# An antibody Fv against a DUF1934 family protein

The site on this DUF1934 family protein, from a Bacilli bacterium, poses a problem of mixed chemistry. Its strands place hydrophobic and aromatic side chains among lysines, arginines and acids, so a binder must cover nonpolar surface while satisfying the polar groups beside it. All structures and binding effects here are computed and still await experimental testing.

Target sequence: MSLSIEIKFKMIISHDTQKMEIDFIETGSKYHKNNKTYLKFKEPIIDTNEYNDLTLICSNDAITIIRNGKMRMHQHFYLHEFTTGYYTNEYITTEIKTYTNEYQFTNDFLYLDYDLYIEENKIGRYQMEVRIKGVDYEQGIPITSED

Starting Fv: VH: EVQLVQSGPELKKPGASVKVSCKASGYNVRGDYLNWVRQAPGQGLEWMGWITMGDGDTTYADDFKGRFVFSLDTSVSTAYLQISSLKAEDTAVYYCERAYGIDNWGQGTLVTVSS VL: DIQVTQSPSSLSASVGDRVTITCITSTDISSWLNWYQQKPGKVPKLLISGATILQPGVPSRFSGSGSGTDFTLTISSLQPEDVATYYCLQQNPEGGTFGQGTKVEIK

A model of the two together, with the target as the first chain:
Amino acid sequence: MSLSIEIKFKMIISHDTQKMEIDFIETGSKYHKNNKTYLKFKEPIIDTNEYNDLTLICSNDAITIIRNGKMRMHQHFYLHEFTTGYYTNEYITTEIKTYTNEYQFTNDFLYLDYDLYIEENKIGRYQMEVRIKGVDYEQGIPITSED
Amino acid sequence: EVQLVQSGPELKKPGASVKVSCKASGYNVRGDYLNWVRQAPGQGLEWMGWITMGDGDTTYADDFKGRFVFSLDTSVSTAYLQISSLKAEDTAVYYCERAYGIDNWGQGTLVTVSS
Amino acid sequence: DIQVTQSPSSLSASVGDRVTITCITSTDISSWLNWYQQKPGKVPKLLISGATILQPGVPSRFSGSGSGTDFTLTISSLQPEDVATYYCLQQNPEGGTFGQGTKVEIK
């Protein structure tokens, strides 16, 4: 069963002494399949009207993040492990590696802390927080605006 | 170098079982999704389903729910396809391949089911 | 399962011709569609991922287009080495479905 949800997304990206924050609120969907929770929502691309399609596939000790837009990106995360992901665009498919420092997943909250590596060089630390809230509506019928 | 190496061809009688292996090497297989694909002689490709190489979670296409079982031995990074109660129409080449547009295919395993 | 209808099932064209192959899905799959080429006796080869992303080493005469439910593989100028069977695969995060295939021949 697919459930409409509100996603509050926040990511802190740390590189050397610099930090960047990305946050947004979007609607999406949540459902369960094969003992995994799927979260699907659009990720806005900063300073554009374009979006990536983002799918989070969450289990107790693992998460997969798949991003699809003008490129495709696969990131796989197992708590306390190095894992290999991929980035593909029109010119190249390249490996990316991640080490997962922390992963927490509950019914309404997801937290992921990882280090990103390209060619054995640490590129940065990424701290992602996703808050999940069910969207209210009456029997699947939109609430009519008042006159 | 990333490789998917499958077990050799099989000749079986109807009603028997077969187990095809697909050994992955040259990358960290944990988190990878591995498709199983069937191609009967002179026919097109059929997506049978996939298995996650980390936790062994499976998804089967509707036509392959039943006699077809995917499994995983993580200690040797090897996925298996087992087909029970073989029928003549199971005669095909069976491929493993990495999902999500990653172009790594096993060489294929011919399974022939003949009286 | 998501249905995929690929057309035509076969075609015959001259060297230099523009060739188009289409796949239509039963539900919106965004851009989760791949195109494969298979020559007789060979394993399939990925040409296009994500509906439009040309794979490294694939000739630039190949291109993919579409999003949602309607997808097209185009060969801008058919060459003798392009004789093969072509397949689309929808592979969203929930599962996959191949099209029936299109056999391409030279007149």

Numbering is sequential along each chain. Binder residues are labelled heavy or light, and each mutant is built on the running best and compared with it.

## Heavy CDR-H3 and CDR-H1

Heavy R98G removes a CDR-H3 arginine that lies against target Y86 and hydrogen-bonds to it. Predicted binding is essentially unchanged, so the starting design remains the running best. The glycine makes no lasting contact, but neighbouring heavy A99 now rests against target Y86, which may compensate.

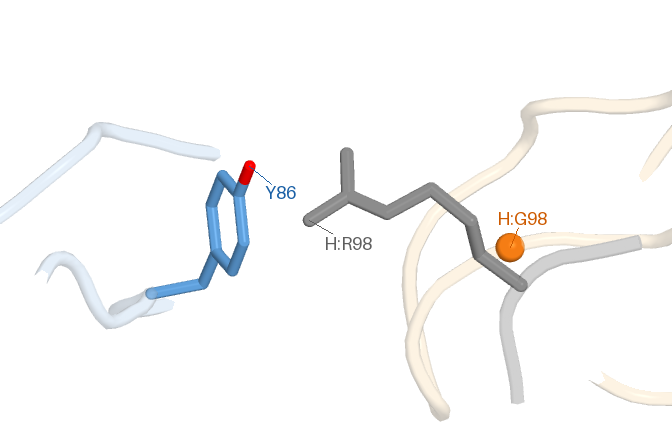
Heavy R98G beside target Y86, with the old side chain gray, the new one orange and target residues blue. Here and below, any dashes link polar atoms that lie close in one sampled model; the discussion ignores those that don't recur across predictions.

Heavy N28A replaces a CDR-H1 asparagine that hydrogen-bonds to the backbone of target F82. The replacement is predicted to diminish binding and is dropped. No reliable complex emerges, perhaps because alanine has no polar side chain to offer that backbone.

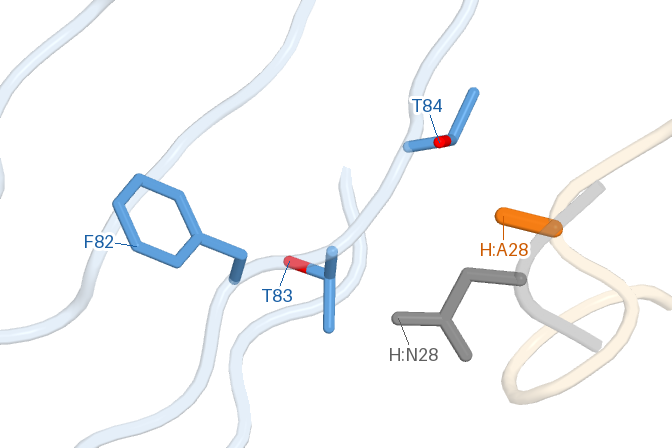
Heavy N28A with target F82, T83 and T84.

Next door, heavy Y27V exchanges a tyrosine that only grazes target Y86. This mutant is predicted to diminish binding and is set aside. Its placement on the target is uncertain, and so faint a contact hardly explains the loss. The β-branched valine may suit the loop poorly.

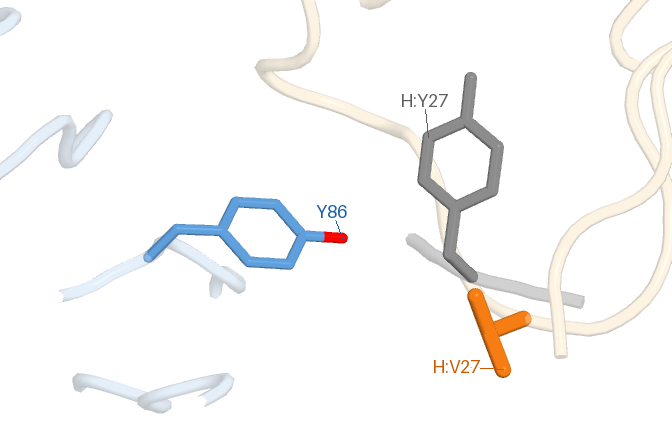
Heavy Y27V near target Y86.

## Heavy CDR-H2

Heavy D57Q alters an aspartate that lies along target K36 and forms a salt bridge with it. The change is predicted to diminish binding sharply and is discarded. The Fv has no dependable docking position. Glutamine is polar but longer and neutral, so it probably cannot substitute for a short acid beside this lysine.

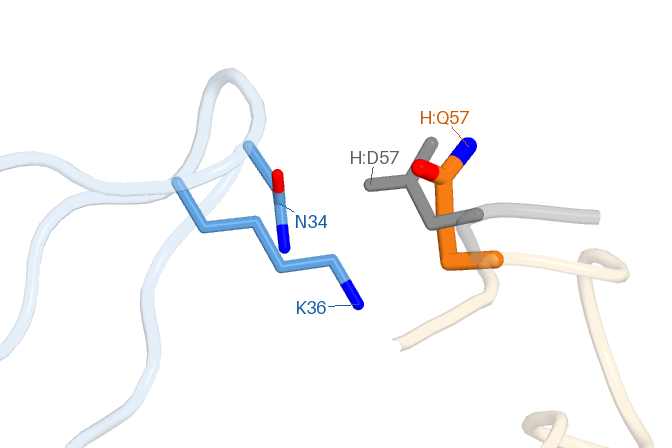
Heavy D57Q with target N34 and K36.

Heavy D55S replaces the other aspartate paired with target K36. It too is predicted to diminish binding greatly, and the aspartate stays. Again the complex cannot be placed with confidence, suggesting that the two acids work together to hold the lysine.

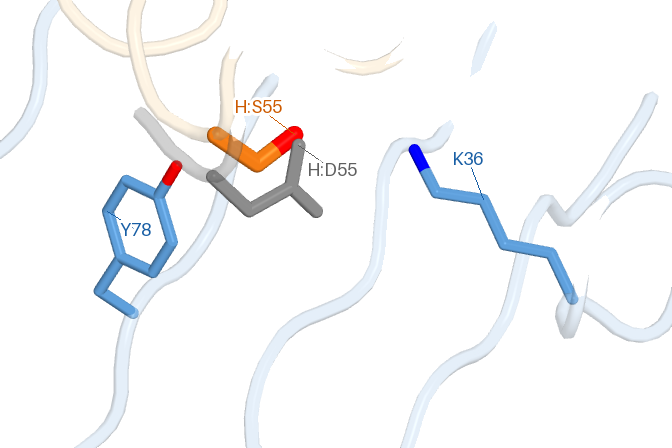
Heavy D55S with target K36 and Y78.

## CDR-L1 and CDR-H1 at the middle of the site

Light N34D adds a charge to a CDR-L1 position that just brushes target R72. It is predicted to boost binding and becomes the running best. The aspartate forms a salt bridge with that arginine, the likely source of the gain. Nearby, light W32 shifts from target R72 to target D53, and the light S31 backbone hydrogen-bonds to target N68.

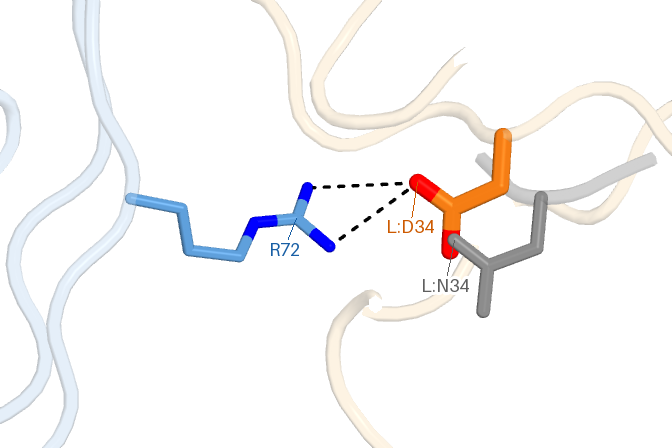
Light N34D beside target R72.

Heavy Y33F removes the hydroxyl from a tyrosine in marginal contact with target I57 and T64. Predicted binding stays level, and the replacement is not kept. The phenyl ring settles against target T64, I66 and H76, but this extra packing brings no evident benefit.

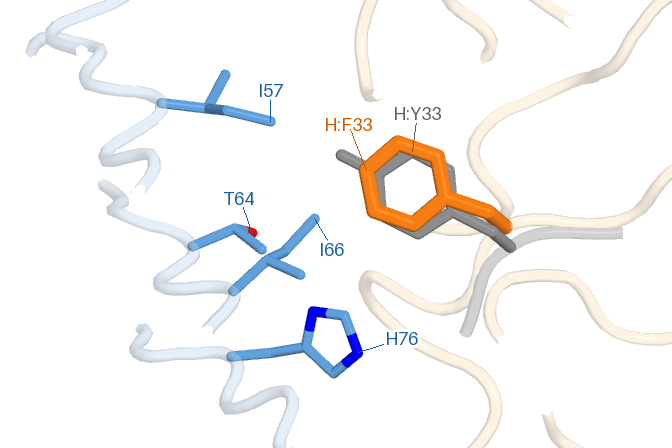
Heavy Y33F among target I57, T64, I66 and H76.

Light D34W puts tryptophan in place of the aspartate paired with target R72. The mutant is predicted to diminish binding severely, so light D34 is retained. No trustworthy arrangement is found. Lost charge and added bulk could both contribute, since the small asparagine and aspartate each fit here.

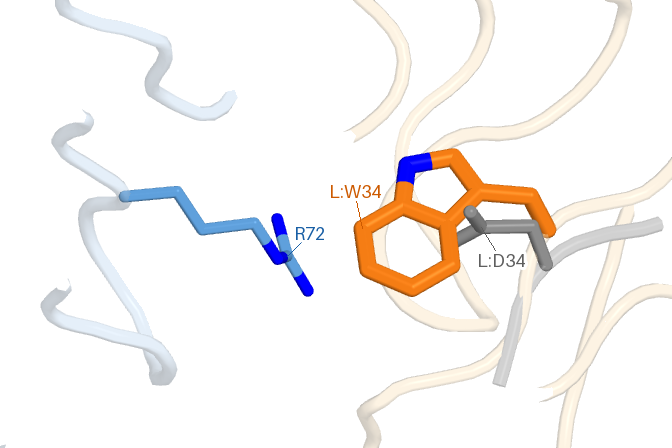
Light D34W beside target R72.

Light S31T adds a methyl group to a serine that hydrogen-bonds to target N68 through both backbone and side chain. This replacement is predicted to boost binding and joins the running best. Threonine keeps only the side-chain bond, so the contacts do not explain the gain. Its branching might steady the loop.

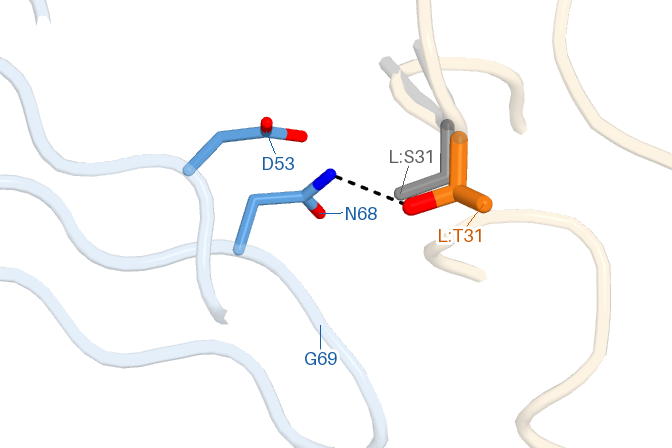
Light S31T with target D53, N68 and G69.

Light W32Y + L33V changes a tryptophan covering target D53, I66 and N68, along with a leucine at the fringe of target R72. The pair is predicted to diminish binding and is left behind. Of those partners, tyrosine reaches only N68, and valine has no persistent contact, although light S49 gains a hydrogen bond to target R72. Reduced aromatic coverage is a plausible cause, but neither replacement is tested alone.

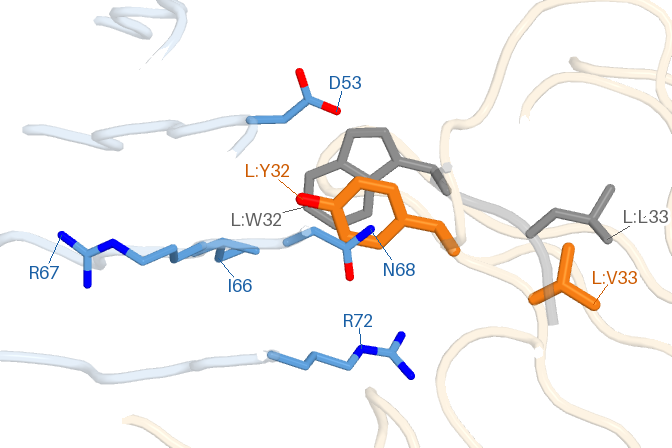
Light W32Y + L33V with target D53, I66, R67, N68 and R72.

Heavy G31K introduces a long, positive side chain where the glycine backbone hydrogen-bonds to target H76. It is predicted to diminish binding by a wide margin, and glycine stays. The modelled complex is unreliable. This close approach may leave no room for lysine, or may require a backbone shape that favors glycine.

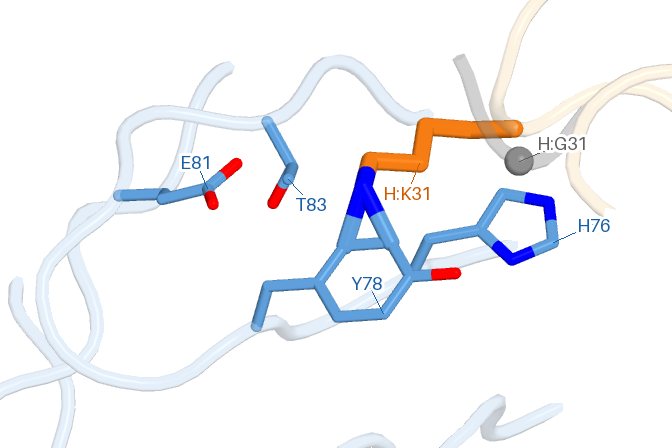
Heavy G31K with target H76, Y78, E81 and T83.

Heavy Y33F + Y100F strips the hydroxyls from two rings, the first skimming target I57 and T64, the second resting against target I66. Together they are predicted to boost binding, and both are carried forward. Heavy F33 now packs against target T64 and I66, while heavy F100 keeps its contact. Less polar rings probably suit this hydrophobic patch. Heavy Y33F alone was neutral in an earlier background, so the gain may come from heavy Y100F or from the combination.

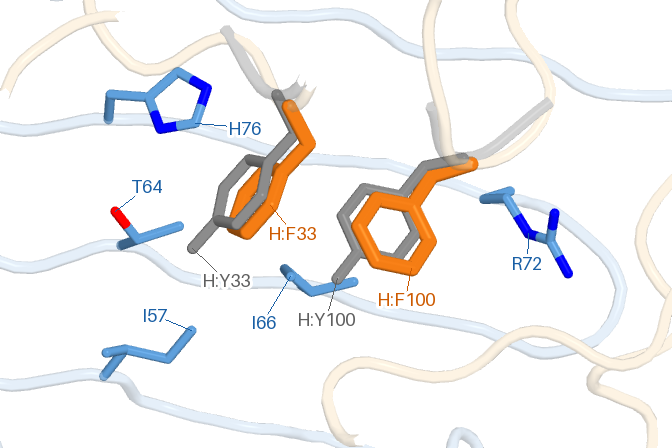
Heavy Y33F + Y100F with target I57, T64, I66, R72 and H76.

## Loops around the rim

Heavy N28D + light I53P + light E94P spans three loops. Heavy N28 now sits against target T84, and light I53 against target K70, M71, N89 and E90. Light E94 contacts target Y31 and K40, with a hydrogen bond to the first and a salt bridge to the second. The combination is predicted to boost binding and becomes the running best.

Heavy D28 adds a hydrogen bond to the target T84 backbone, and light P94 nestles against target Y31, K33 and Y38. Light P53 only skirts target G69 and K70. The new contacts, or loops stiffened by proline, may outweigh the lost interactions, but no single replacement can be credited.

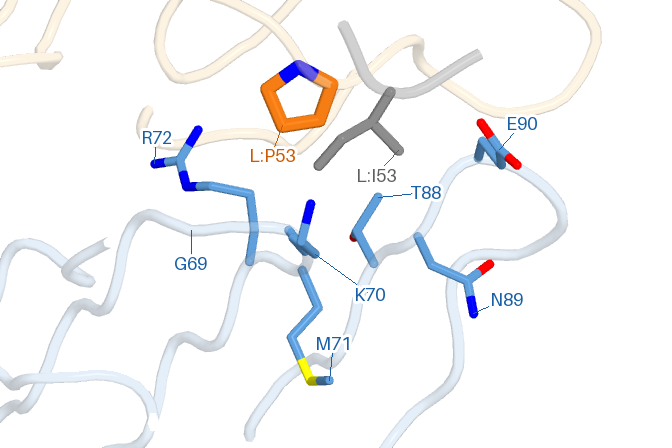
Light I53P with target G69, K70, M71, R72, T88, N89 and E90.

Heavy Y27S + R30S shortens two CDR-H1 side chains. The tyrosine grazes target Y86, while the arginine touches target Y78, pairs with target E81 and hydrogen-bonds to the target F82 backbone. Predicted binding hardly moves, and neither replacement is adopted. Heavy S30 has only a faint contact with target H76, but heavy S27 hydrogen-bonds to target E95, possibly offsetting the loss. Position 27 thus seems not to require a ring.

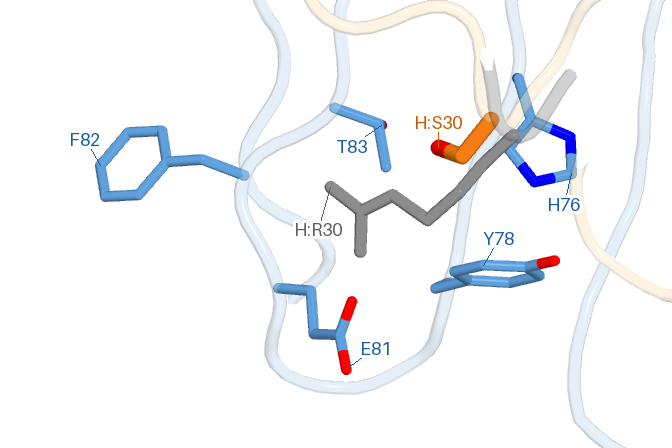
Heavy R30S with target H76, Y78, E81, F82 and T83.

Heavy D55Y puts an aromatic ring in place of an acid paired with target K36. The mutant is predicted to diminish binding and is not kept. Tyrosine leans against target Y78, but the salt bridge disappears, as do hydrogen bonds from heavy D57 and T58 to target N34 and K33, respectively. As with serine, the missing charge is the likely problem.

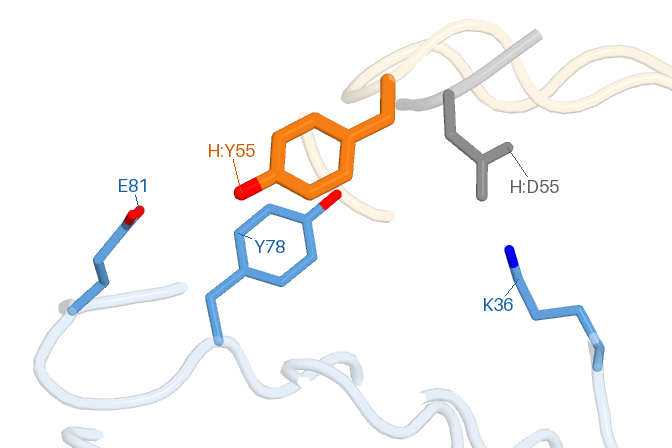
Heavy D55Y with target K36, Y78 and E81.

## The tip of CDR-H3

Heavy G101H adds a side chain where glycine scarcely reaches target R72 and T88. The replacement is predicted to boost binding and is carried forward. Histidine hydrogen-bonds to target N68 and the target R67 backbone, and fits against target N68, R72 and M73. Its polar ring apparently fills unused space, outweighing a lost hydrogen bond between light S49 and target R72.

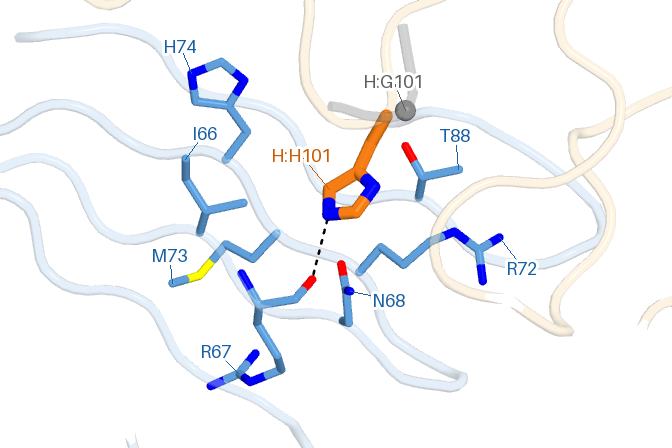
Heavy G101H with target I66, R67, N68, R72, M73, H74 and T88.

## What this target wants from a binder

The best design overall carries heavy N28D + Y33F + Y100F + G101H and light S31T + N34D + I53P + E94P. These are predicted to boost binding greatly over the start, with a confidently modelled interface.

Final Fv: VH: EVQLVQSGPELKKPGASVKVSCKASGYDVRGDFLNWVRQAPGQGLEWMGWITMGDGDTTYADDFKGRFVFSLDTSVSTAYLQISSLKAEDTAVYYCERAFHIDNWGQGTLVTVSS VL: DIQVTQSPSSLSASVGDRVTITCITSTDISTWLDWYQQKPGKVPKLLISGATPLQPGVPSRFSGSGSGTDFTLTISSLQPEDVATYYCLQQNPPGGTFGQGTKVEIK

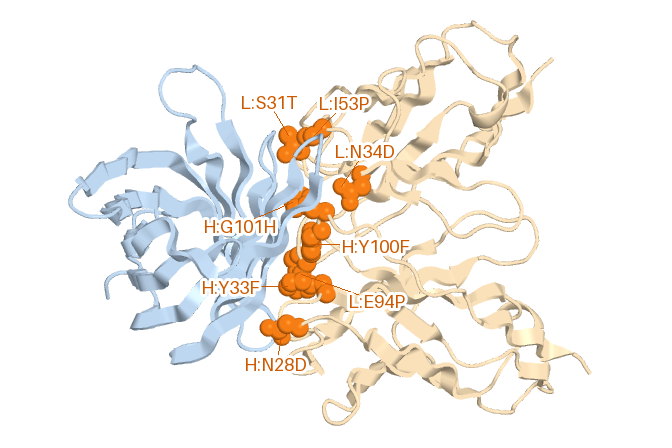
The whole final complex, with the target pale blue, the binder pale orange and side chains that differ from the start as orange spheres.

The predictions favor aspartates at heavy 55 and 57 around target K36, and glycine at heavy 31, whose backbone meets the target. Across the patch formed by target I57, T64 and I66, they favor phenylalanines at heavy 33 and 100 together, with tryptophan at light 32. Near target N68, they favor side chains that both fill space and hydrogen-bond: histidine at heavy 101 and threonine at light 31.

Aspartate is preferred at light 34, although its salt bridge with target R72 is not among the final model's steady contacts. Heavy D28 and the prolines at light 53 and 94 are supported only as a set, while the arginines at heavy 30 and 98 appear replaceable.

The changes to avoid, by these predictions, are neutralizing either CDR-H2 acid, adding bulk at heavy 31 or light 34, placing valine at heavy 27 or alanine at heavy 28, and shrinking light 32 and 33 together.